# Shaping a minibinder for a Trichomonas ubiquitin-conjugating enzyme

The target is a ubiquitin-conjugating enzyme family protein from Trichomonas vaginalis.

Target sequence: MNAKRIQMEFKSLNEKSPGRATAEFVEDNINNWNISFPGPAGTPYEGFRIKLHLTLPAKYPHQAPDVRFSPPIFHPNVDENGDICWGEDHYKASMHILDIVQIIIDMLKNPNIEKVRDMEAGKLYAENRPQFDKIVKQKLASTHSKL

Starting minibinder: DKKKIIKIVRSVYKFIKQLKKNGFFGDRVVFFVFVFVREKARKNKLSPRTKRRLLRRVKRVLRKRAGDTKENRELMKKLEKKVLKDS

A model of the two together, with the target as the first chain:
């Protein structure tokens, strides 16, 4: 594990993140981070503080971190457990956690219709945006803190 | 509250062991212990007086376990100010 890199990334995320993301440890564990950020403007996630749980593998940064929404959200690329299809197959060791968070923020704005993990969310996003938005907001209201 | 301070300090010892097991030493232990303590102080809603008492004990632990160097003492002074500003 590269301690210098992990310190640099923790500082960068808390000081320079787009959308004012913040990080803190889960269960007093340096390898488990809670990352939160405001839901992007112009999306049904707006007005809520969205939460990611990130786990650093022993070989980080040579292996991608595990990232999930915790609590889960309603989104075409996110399954019922909060697991995300954010493009892990293109991960490179040069990518920082902040880059991954930005990819996920961008995914909230623009779902990838080719990598659907929730079929109901994918269908509604494609065919009935008002209903999609309604379900997103209903789920967030029950599981997330408003801004 | 003395009970909250003792509990947090006990957790600091455990966290330092975890940091060292993961290859963190010296000033990086100081850095992450202060992040940890800042979180604990926030979650426990510690008063400024209690924060100062906690930080005195945390600094003592860090001198023993992360090293009593000029660099670490200066870093602890800087990070301590951030914890005290959280109110």
């Amino acid at each position: 594990m590269n301690a210098k890199r992990i310190q640099m990334e923790f500082k960068s995320l808390n000081e320079k993140s787009p959308g004012r993301a913040t990080a803190e440890f889960v269960e007093d564990n340096i390898n488990n981070w809670n990352i939160s950020f405001p839901g992007p403007a112009g999306t049904p996630y707006e007005g809520f503080r969205i939460k990611l749980h990130l786990t650093l593998p022993a070989k980080y940064p040579h292996q991608a971190p595990d990232v999930r929404f915790s609590p889960p959200i309603f989104h075409p690329n996110v399954d019922e457990n909060g697991d995300i299809c954010w493009g892990e197959d293109h991960y490179k060791a040069s990518m920082h956690i902040l880059d991954i968070v930005q990819i996920i923020i961008d995914m909230l704005k623009n779902p990838n219709i080719e990598k659907v993990r929730d079929m109901e969310a994918g269908k509604l996003y494609a065919e009935n945006r008002p209903q999609f938005d309604k379900i997103v907001k209903q789920k967030l209201a029950s599981t997330h803190s408003k801004l | 509250d003395k009970k909250k301070i003792i509990k947090i300090v006990r957790s600091v010892y455990k966290f330092i062991k975890q940091l060292k097991k993961n290859g963190f030493f010296g000033d990086r232990v100081v850095f992450f212990v202060f992040v940890f303590v800042r979180e604990k102080a926030r979650k426990n809603k510690l008063s400024p007086r209690t924060k100062r008492r906690l930080l005195r004990r945390v600094k003592r632990v860090l001198r023993k376990r992360a090293g009593d160097t000029k660099e670490n003492r200066e870093l602890m002074k800087k990070l301590e100010k951030k914890v005290l500003k959280d109110s």

Every structure and every verdict on binding here is a computed prediction, not a measurement.

## The contact face of helices 1 and 2

The first candidate makes two swaps in binder helix 2, R28W and K43Y, and scores far below the starting design, which remains the current lead. Binder R28 rests against target A3, K4 and Q7 and hydrogen-bonds to Q7, while K43 only grazes target E24. The variant has no reliable predicted placement, so its new contacts are unknown.

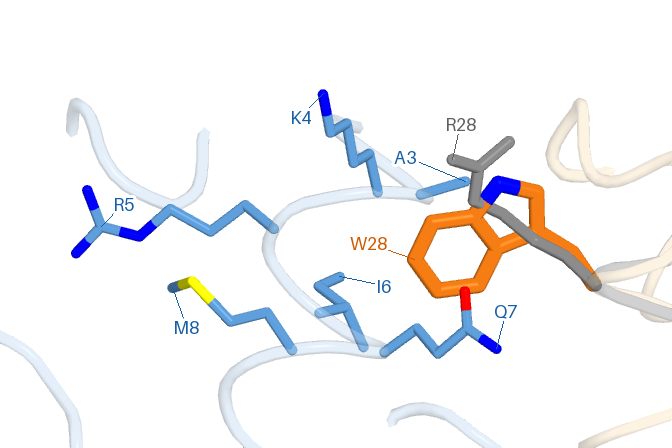
R28W overlaid on the earlier pose near target A3, K4 and Q7, with the old side chain in gray, the new one in orange and target residues in blue. Here and below, any dashes link polar atoms that lie close in one sampled model; some don't hold up in repeat predictions, and the text doesn't count them.

Combining F15Y, R28T and E39D is predicted to be strongly deleterious. Binder F15, in helix 1, lies against target F25 and D28, and binder E39, in helix 2, hydrogen-bonds to the backbone of target F25. Shorter side chains at 28 and 39 may fall short of their partners, though no dependable complex emerges to confirm it.

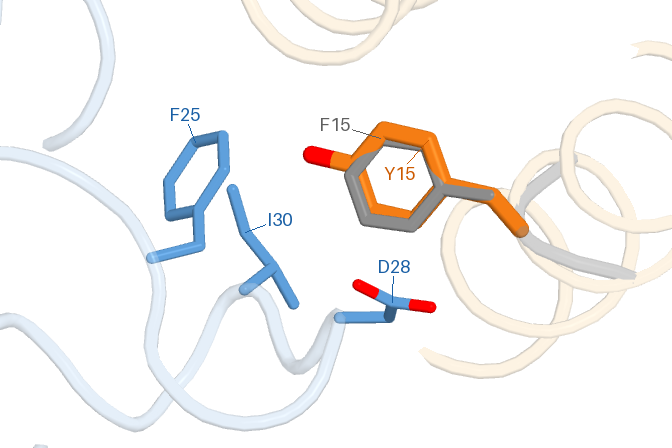
F15Y overlaid on the earlier pose, beside target F25, D28 and I30.

With F15R, Q18K and F31N, the design scores far below the lead and finds no settled position. Binder Q18, in helix 1, ordinarily hydrogen-bonds to the target backbone at D28 and I30, while F31, in helix 2, covers target Q7, F10 and K11. Trading two aromatic rings for polar groups probably sacrifices hydrophobic packing.

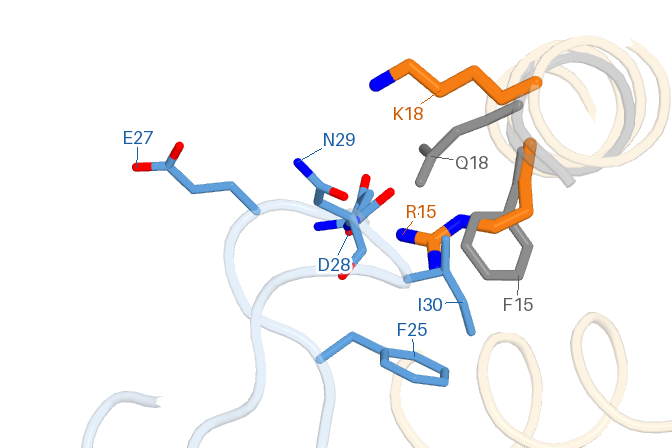
F15R and Q18K overlaid on the earlier pose, near target F25, D28, N29 and I30.

Next come F31Y, F32K and E39L, together predicted to be highly deleterious. Binder F32 nestles among target I6, Q7, F10, F25 and I30. Burying a lysine in that largely nonpolar patch should be costly, but the variant cannot be placed reliably, and the other swaps may contribute.

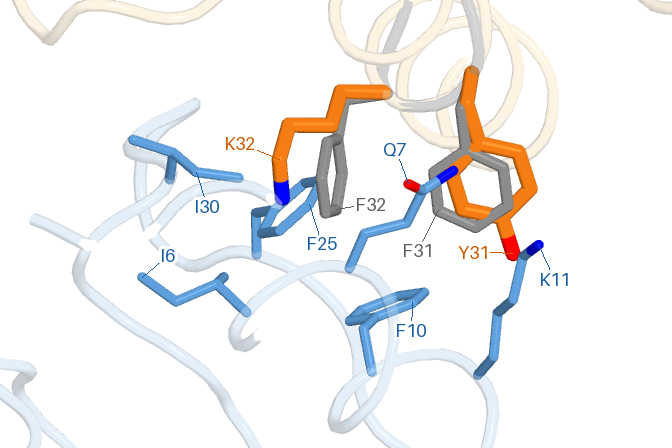
F32K and F31Y overlaid on the earlier pose, among target I6, F10, F25 and I30.

A candidate carrying L19W, F24L and E39D scores far below the lead, with no clear binding mode. Binder L19, in helix 1, touches target I30, and F24, in the following loop, spans target M1, A3, I6 and I30. Enlarging one side chain while shrinking the other may spoil their shared fit around I30.

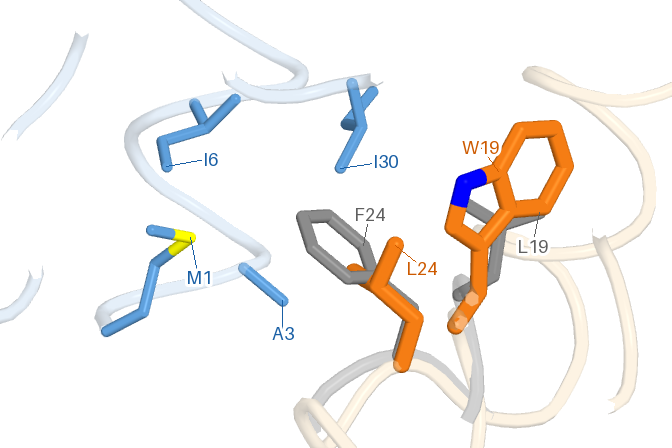
F24L and L19W overlaid on the earlier pose, by target M1, A3, I6 and I30.

The helix 2 trio F31V, F36A and E39Y is predicted to be sharply deleterious. It removes the binder rings that meet target F10 and D28, at 31 and 36 respectively, and adds one near target E24. Lost packing is a plausible cause, although the new geometry is uncertain.

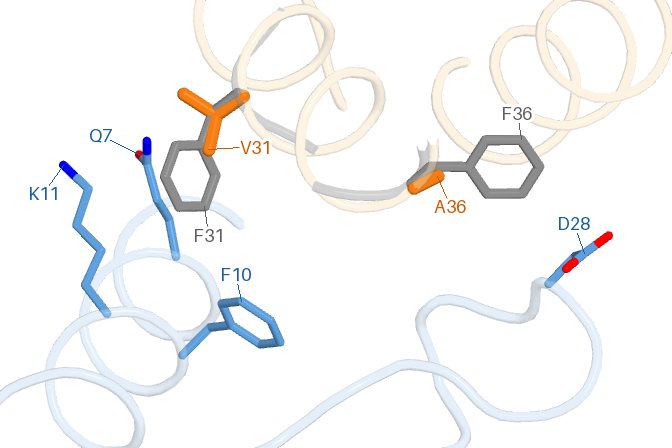
F31V and F36A overlaid on the earlier pose, with target Q7, F10, K11 and D28.

## Helix 2, from target E24 to Q7

Pairing E39Q with R52K is predicted to be strongly beneficial, and this candidate becomes the current lead. Binder E39 sits close to target E24, negative charge beside negative charge. Glutamine is similar in shape but neutral: it keeps the E24 contact and the hydrogen bond to the target F25 backbone, and also settles against F25. Position 52, in helix 3, has no lasting target contact with either residue, so relief of repulsion is the likelier explanation.

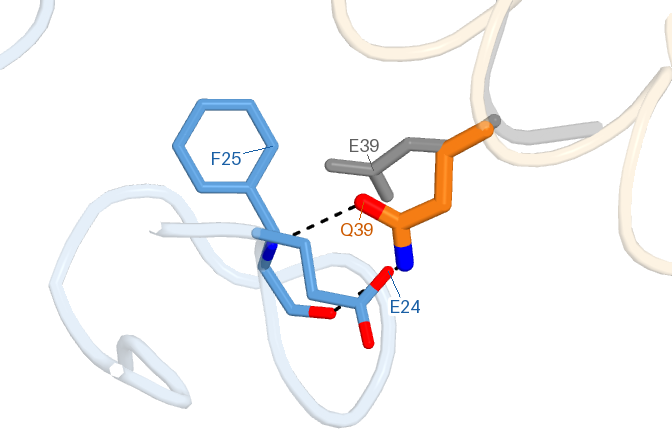
E39Q beside target E24 and F25.

On that new lead, R28Q, V35A and Q39K together score far below it. The swaps alter the binder's partner for target Q7, trim the side chain facing target F10 and F25, and replace the newly installed glutamine. A lysine near target E24 might seem attractive, but no trustworthy complex is predicted, and the contacts cannot say which swap is responsible.

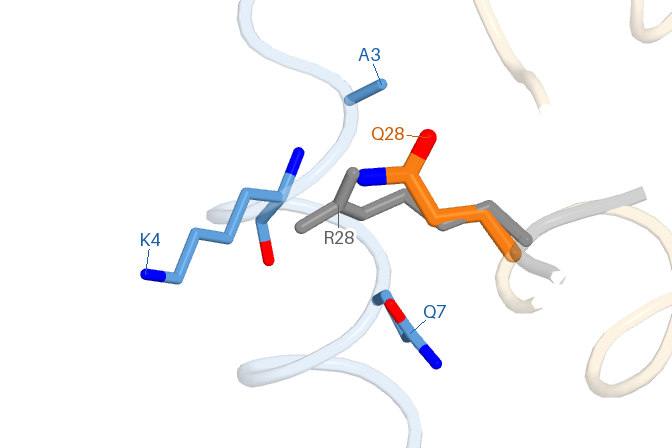
R28Q beside target A3, K4 and Q7.

The combination of S11A, R28F and K43R scores above the lead, and all three swaps carry forward. Binder F28 gives up arginine's hydrogen bond to target Q7 but still lies against A3, K4 and Q7. Where K43 has no consistent contact in the outgoing lead, R43 forms a salt bridge with target E24 and a hydrogen bond to the target F25 backbone. Position 11, in helix 1, just brushes target D28 either way. Arginine's reach may account for the gain, though no swap is tested alone.

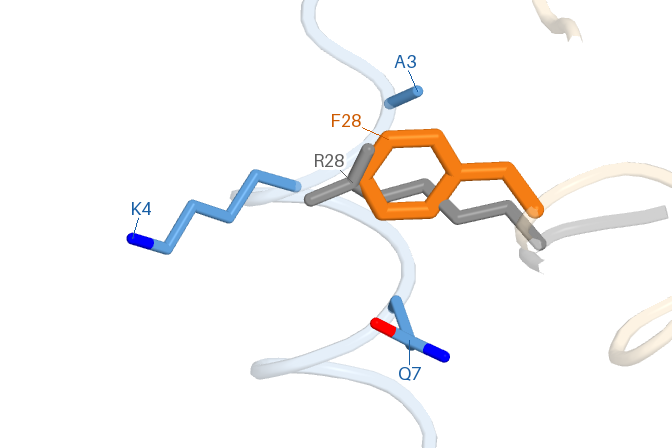
R28F against target A3, K4 and Q7.

Introducing F31K and K40P is predicted to be severely deleterious, and leaves the binder's placement unresolved. The first swap removes the ring next to target F10 and puts a positive charge near target K11. The second removes a salt bridge to target D28, and proline may also distort helix 2.

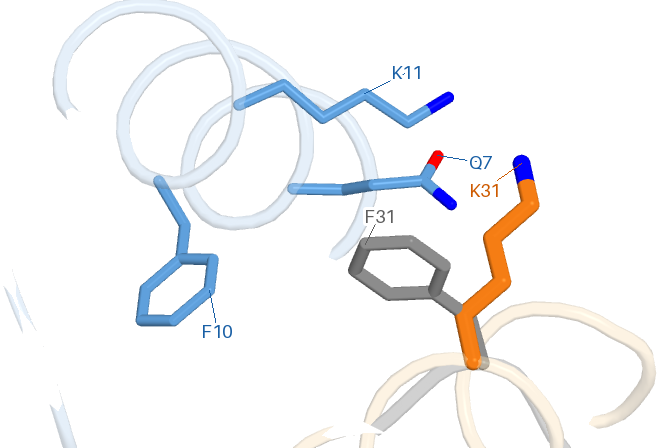
F31K overlaid on the earlier pose, near target Q7, F10 and K11.

Another candidate joins F25V, in the binder's loop, to F28R and Q39K, and scores far below the lead. Binder F25 has no regular target contact, though it could support the fold. Earlier leads tolerate arginine at 28, so suspicion falls more on the loop swap or on losing glutamine's hydrogen bond to the target backbone. Without a credible complex, that remains a guess.

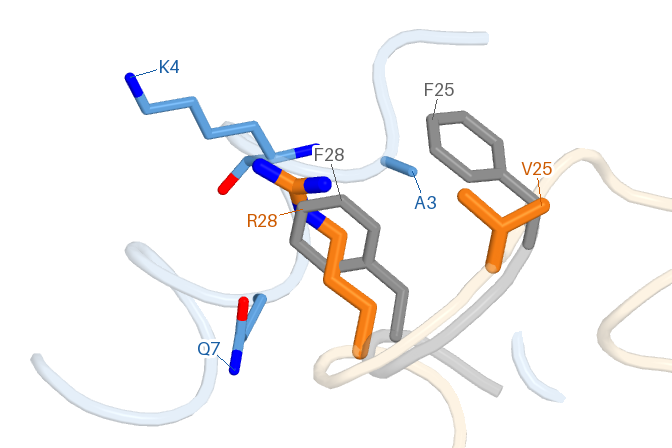
Binder swaps F28R and F25V, with target A3, K4 and Q7.

Together, L19R, F28I and F31L are predicted to be strongly deleterious, and yield no well-defined docking. Binder position 19 brings a charge toward nonpolar target I30, while 28 and 31 lose their flat rings along the target helix running from A3 to K11. Branched side chains may cover that surface less well, but the arginine could be harmful by itself.

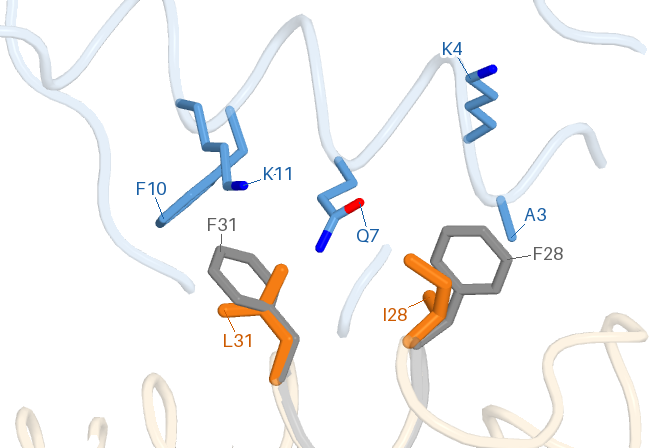
F31L and F28I overlaid on the earlier pose, along target A3, K4, Q7, F10 and K11.

## The patch at target F10 and F25, and its rim

A design with V35A, F36L and L75Y scores above the current lead and replaces it. Binder A35 keeps valine's contacts with target F10 and F25, and L36 reaches target F25 as well as D28. Helix 4 also joins in: Y75 hydrogen-bonds to target Q7, where leucine makes no stable contact, and the unchanged K82 gains a salt bridge to target E15. Binder R43, meanwhile, loses its hydrogen bond to the target backbone. Smaller side chains may let helix 2 seat more closely, but the tyrosine could matter just as much.

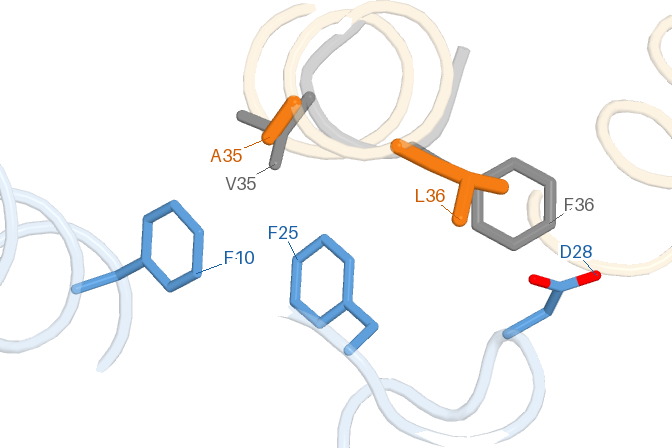
V35A and F36L facing target F10, F25 and D28.

Adding F24R, F28Y and R42V is predicted to be highly deleterious. In the lead, binder F24 covers the nonpolar surface around target I6 and I30, and R42, in helix 2, forms a salt bridge with target E24. The variant's orientation is uncertain, but putting charge on a hydrophobic patch while removing it beside an acid looks like a double mismatch.

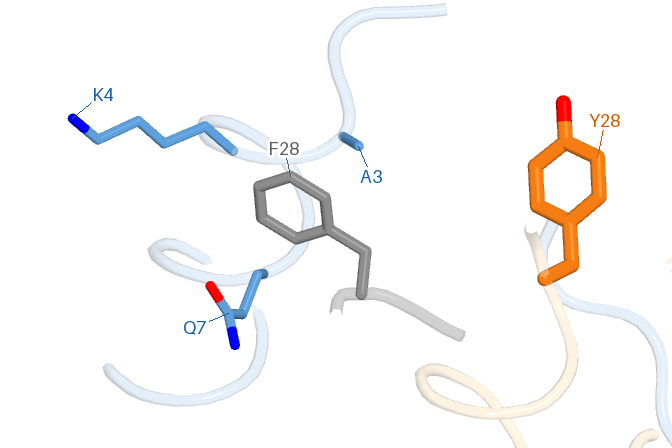
F28Y overlaid on the earlier pose, by target A3, K4 and Q7.

The set F31Y, A35E and R42F scores far below the lead, with no convincing bound arrangement. Glutamate at binder position 35 would push a charge toward target F10 and F25, and phenylalanine at 42 cannot form the salt bridge with target E24. Either could explain the drop, leaving the effect of the added hydroxyl at 31 unknown.

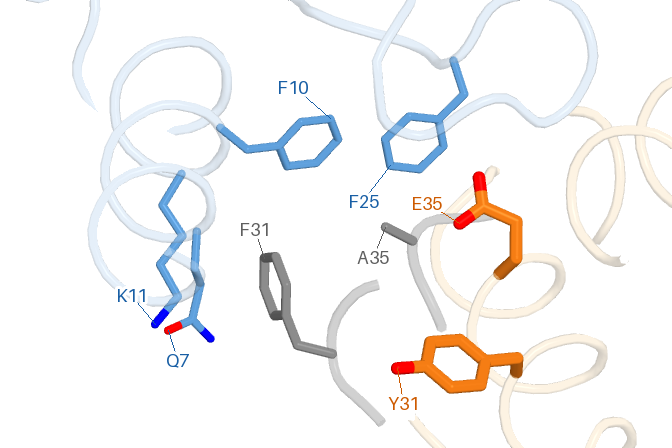
F31Y and A35E overlaid on the earlier pose, near target Q7, F10, K11 and F25.

Swapping in Q18K, L36Q and R43E is predicted to be very deleterious. The binder loses the amide that bonds to the backbone of target D28 and I30, turns polar beside target F25, and presents an acid to target E24. All three are plausible liabilities, but the modelled complex is too uncertain to separate them.

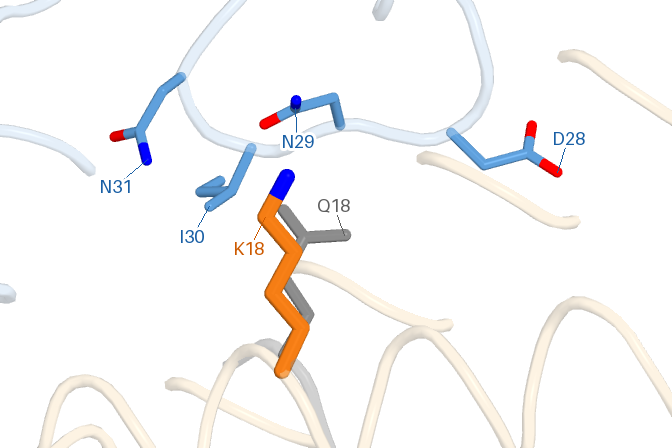
Q18K overlaid on the earlier pose, beside target D28, N29, I30 and N31.

Two reversions, A35V and R43K, give a candidate that scores far below the lead. Binder V35 still meets target F10 and F25, but K43 does not hold the salt bridge to target E24. Other packing slips too: binder Q18 from target I30, binder F32 from target F10, and binder L36 from target F25. Valine may prop the surfaces apart, the missing arginine may loosen them, or both.

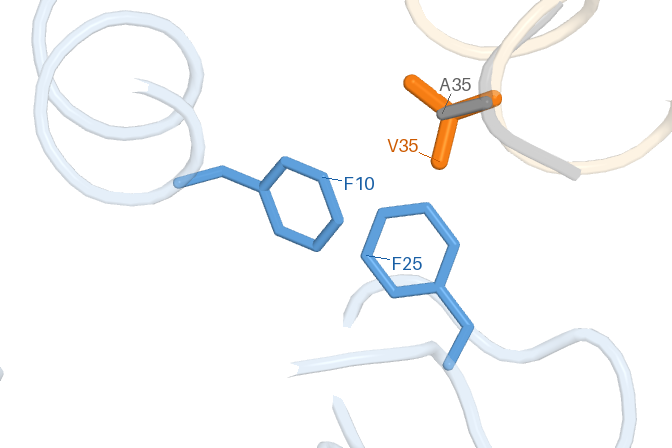
A35V against target F10 and F25.

## Helix 4 and the periphery

The pair K2I and K78E is predicted to be neutral, so the lead stays. These binder positions, in helices 1 and 4, make no sustained target contact before or after, which probably explains why changing their charge matters so little.

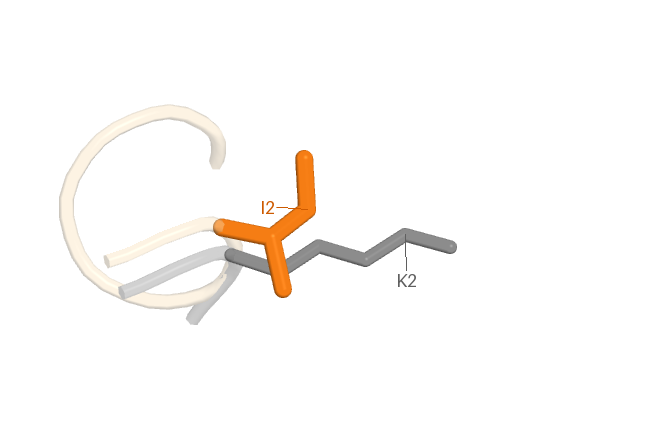
K2I, with no target residue close enough to draw.

With F28Y, A35D and Y75F, the candidate scores far below the lead. Binder Y28 retains the contacts with target A3, K4 and Q7. However, D35 keeps only target F10 and loses F25, and F75, lacking the hydroxyl, merely skims target Q7. An acid beside aromatic rings and the missing hydrogen bond are the likelier causes.

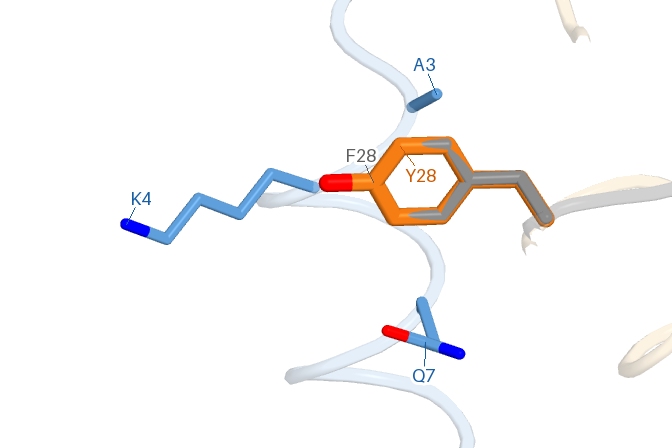
F28Y against target A3, K4 and Q7.

## The whole interface

The best design overall is the lead established by V35A, F36L and L75Y, which also inherits S11A, R28F, E39Q, K43R and R52K. It scores far above the start, and its interface is predicted with confidence.

Final sequence: DKKKIIKIVRAVYKFIKQLKKNGFFGDFVVFFVFALVRQKARRNKLSPRTKKRLLRRVKRVLRKRAGDTKENREYMKKLEKKVLKDS

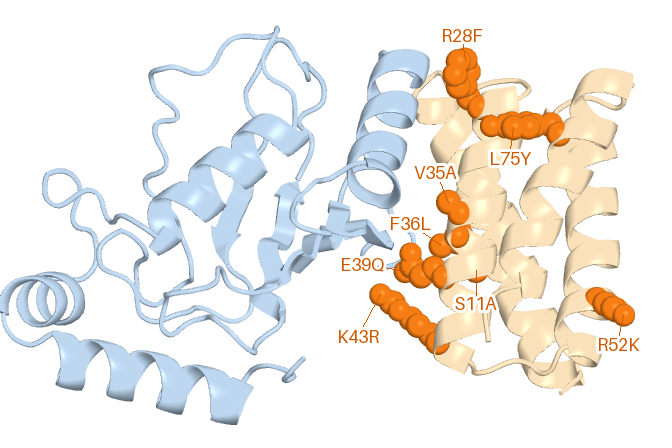
The final complex, with the target in pale blue, the binder in pale orange and side chains that differ from the start as orange spheres.

Because every candidate combines swaps, preferences at single positions are inferences. The predictions favor a hydrophobic center, with binder F15, L19, F24, F31 and F32 covering target I6, F10, F25 and I30, and F28 lying along target A3, K4 and Q7. Beside those rings, they favor a small alanine at binder position 35 together with leucine at 36.

Around that center, the predictions favor matched polar groups. Binder Q18 and Q39 bond to the target backbone, N22 to target N31, and Y75 to target Q7. Positive side chains meet the target's acids: binder K40 pairs with D28, R42 and R43 with E24, and K82 with E15. The changes to avoid, as modelled, are charges at binder positions 19, 24, 31, 32 or 35, removal of the central aromatic rings, proline within helix 2, and an acid facing target E24.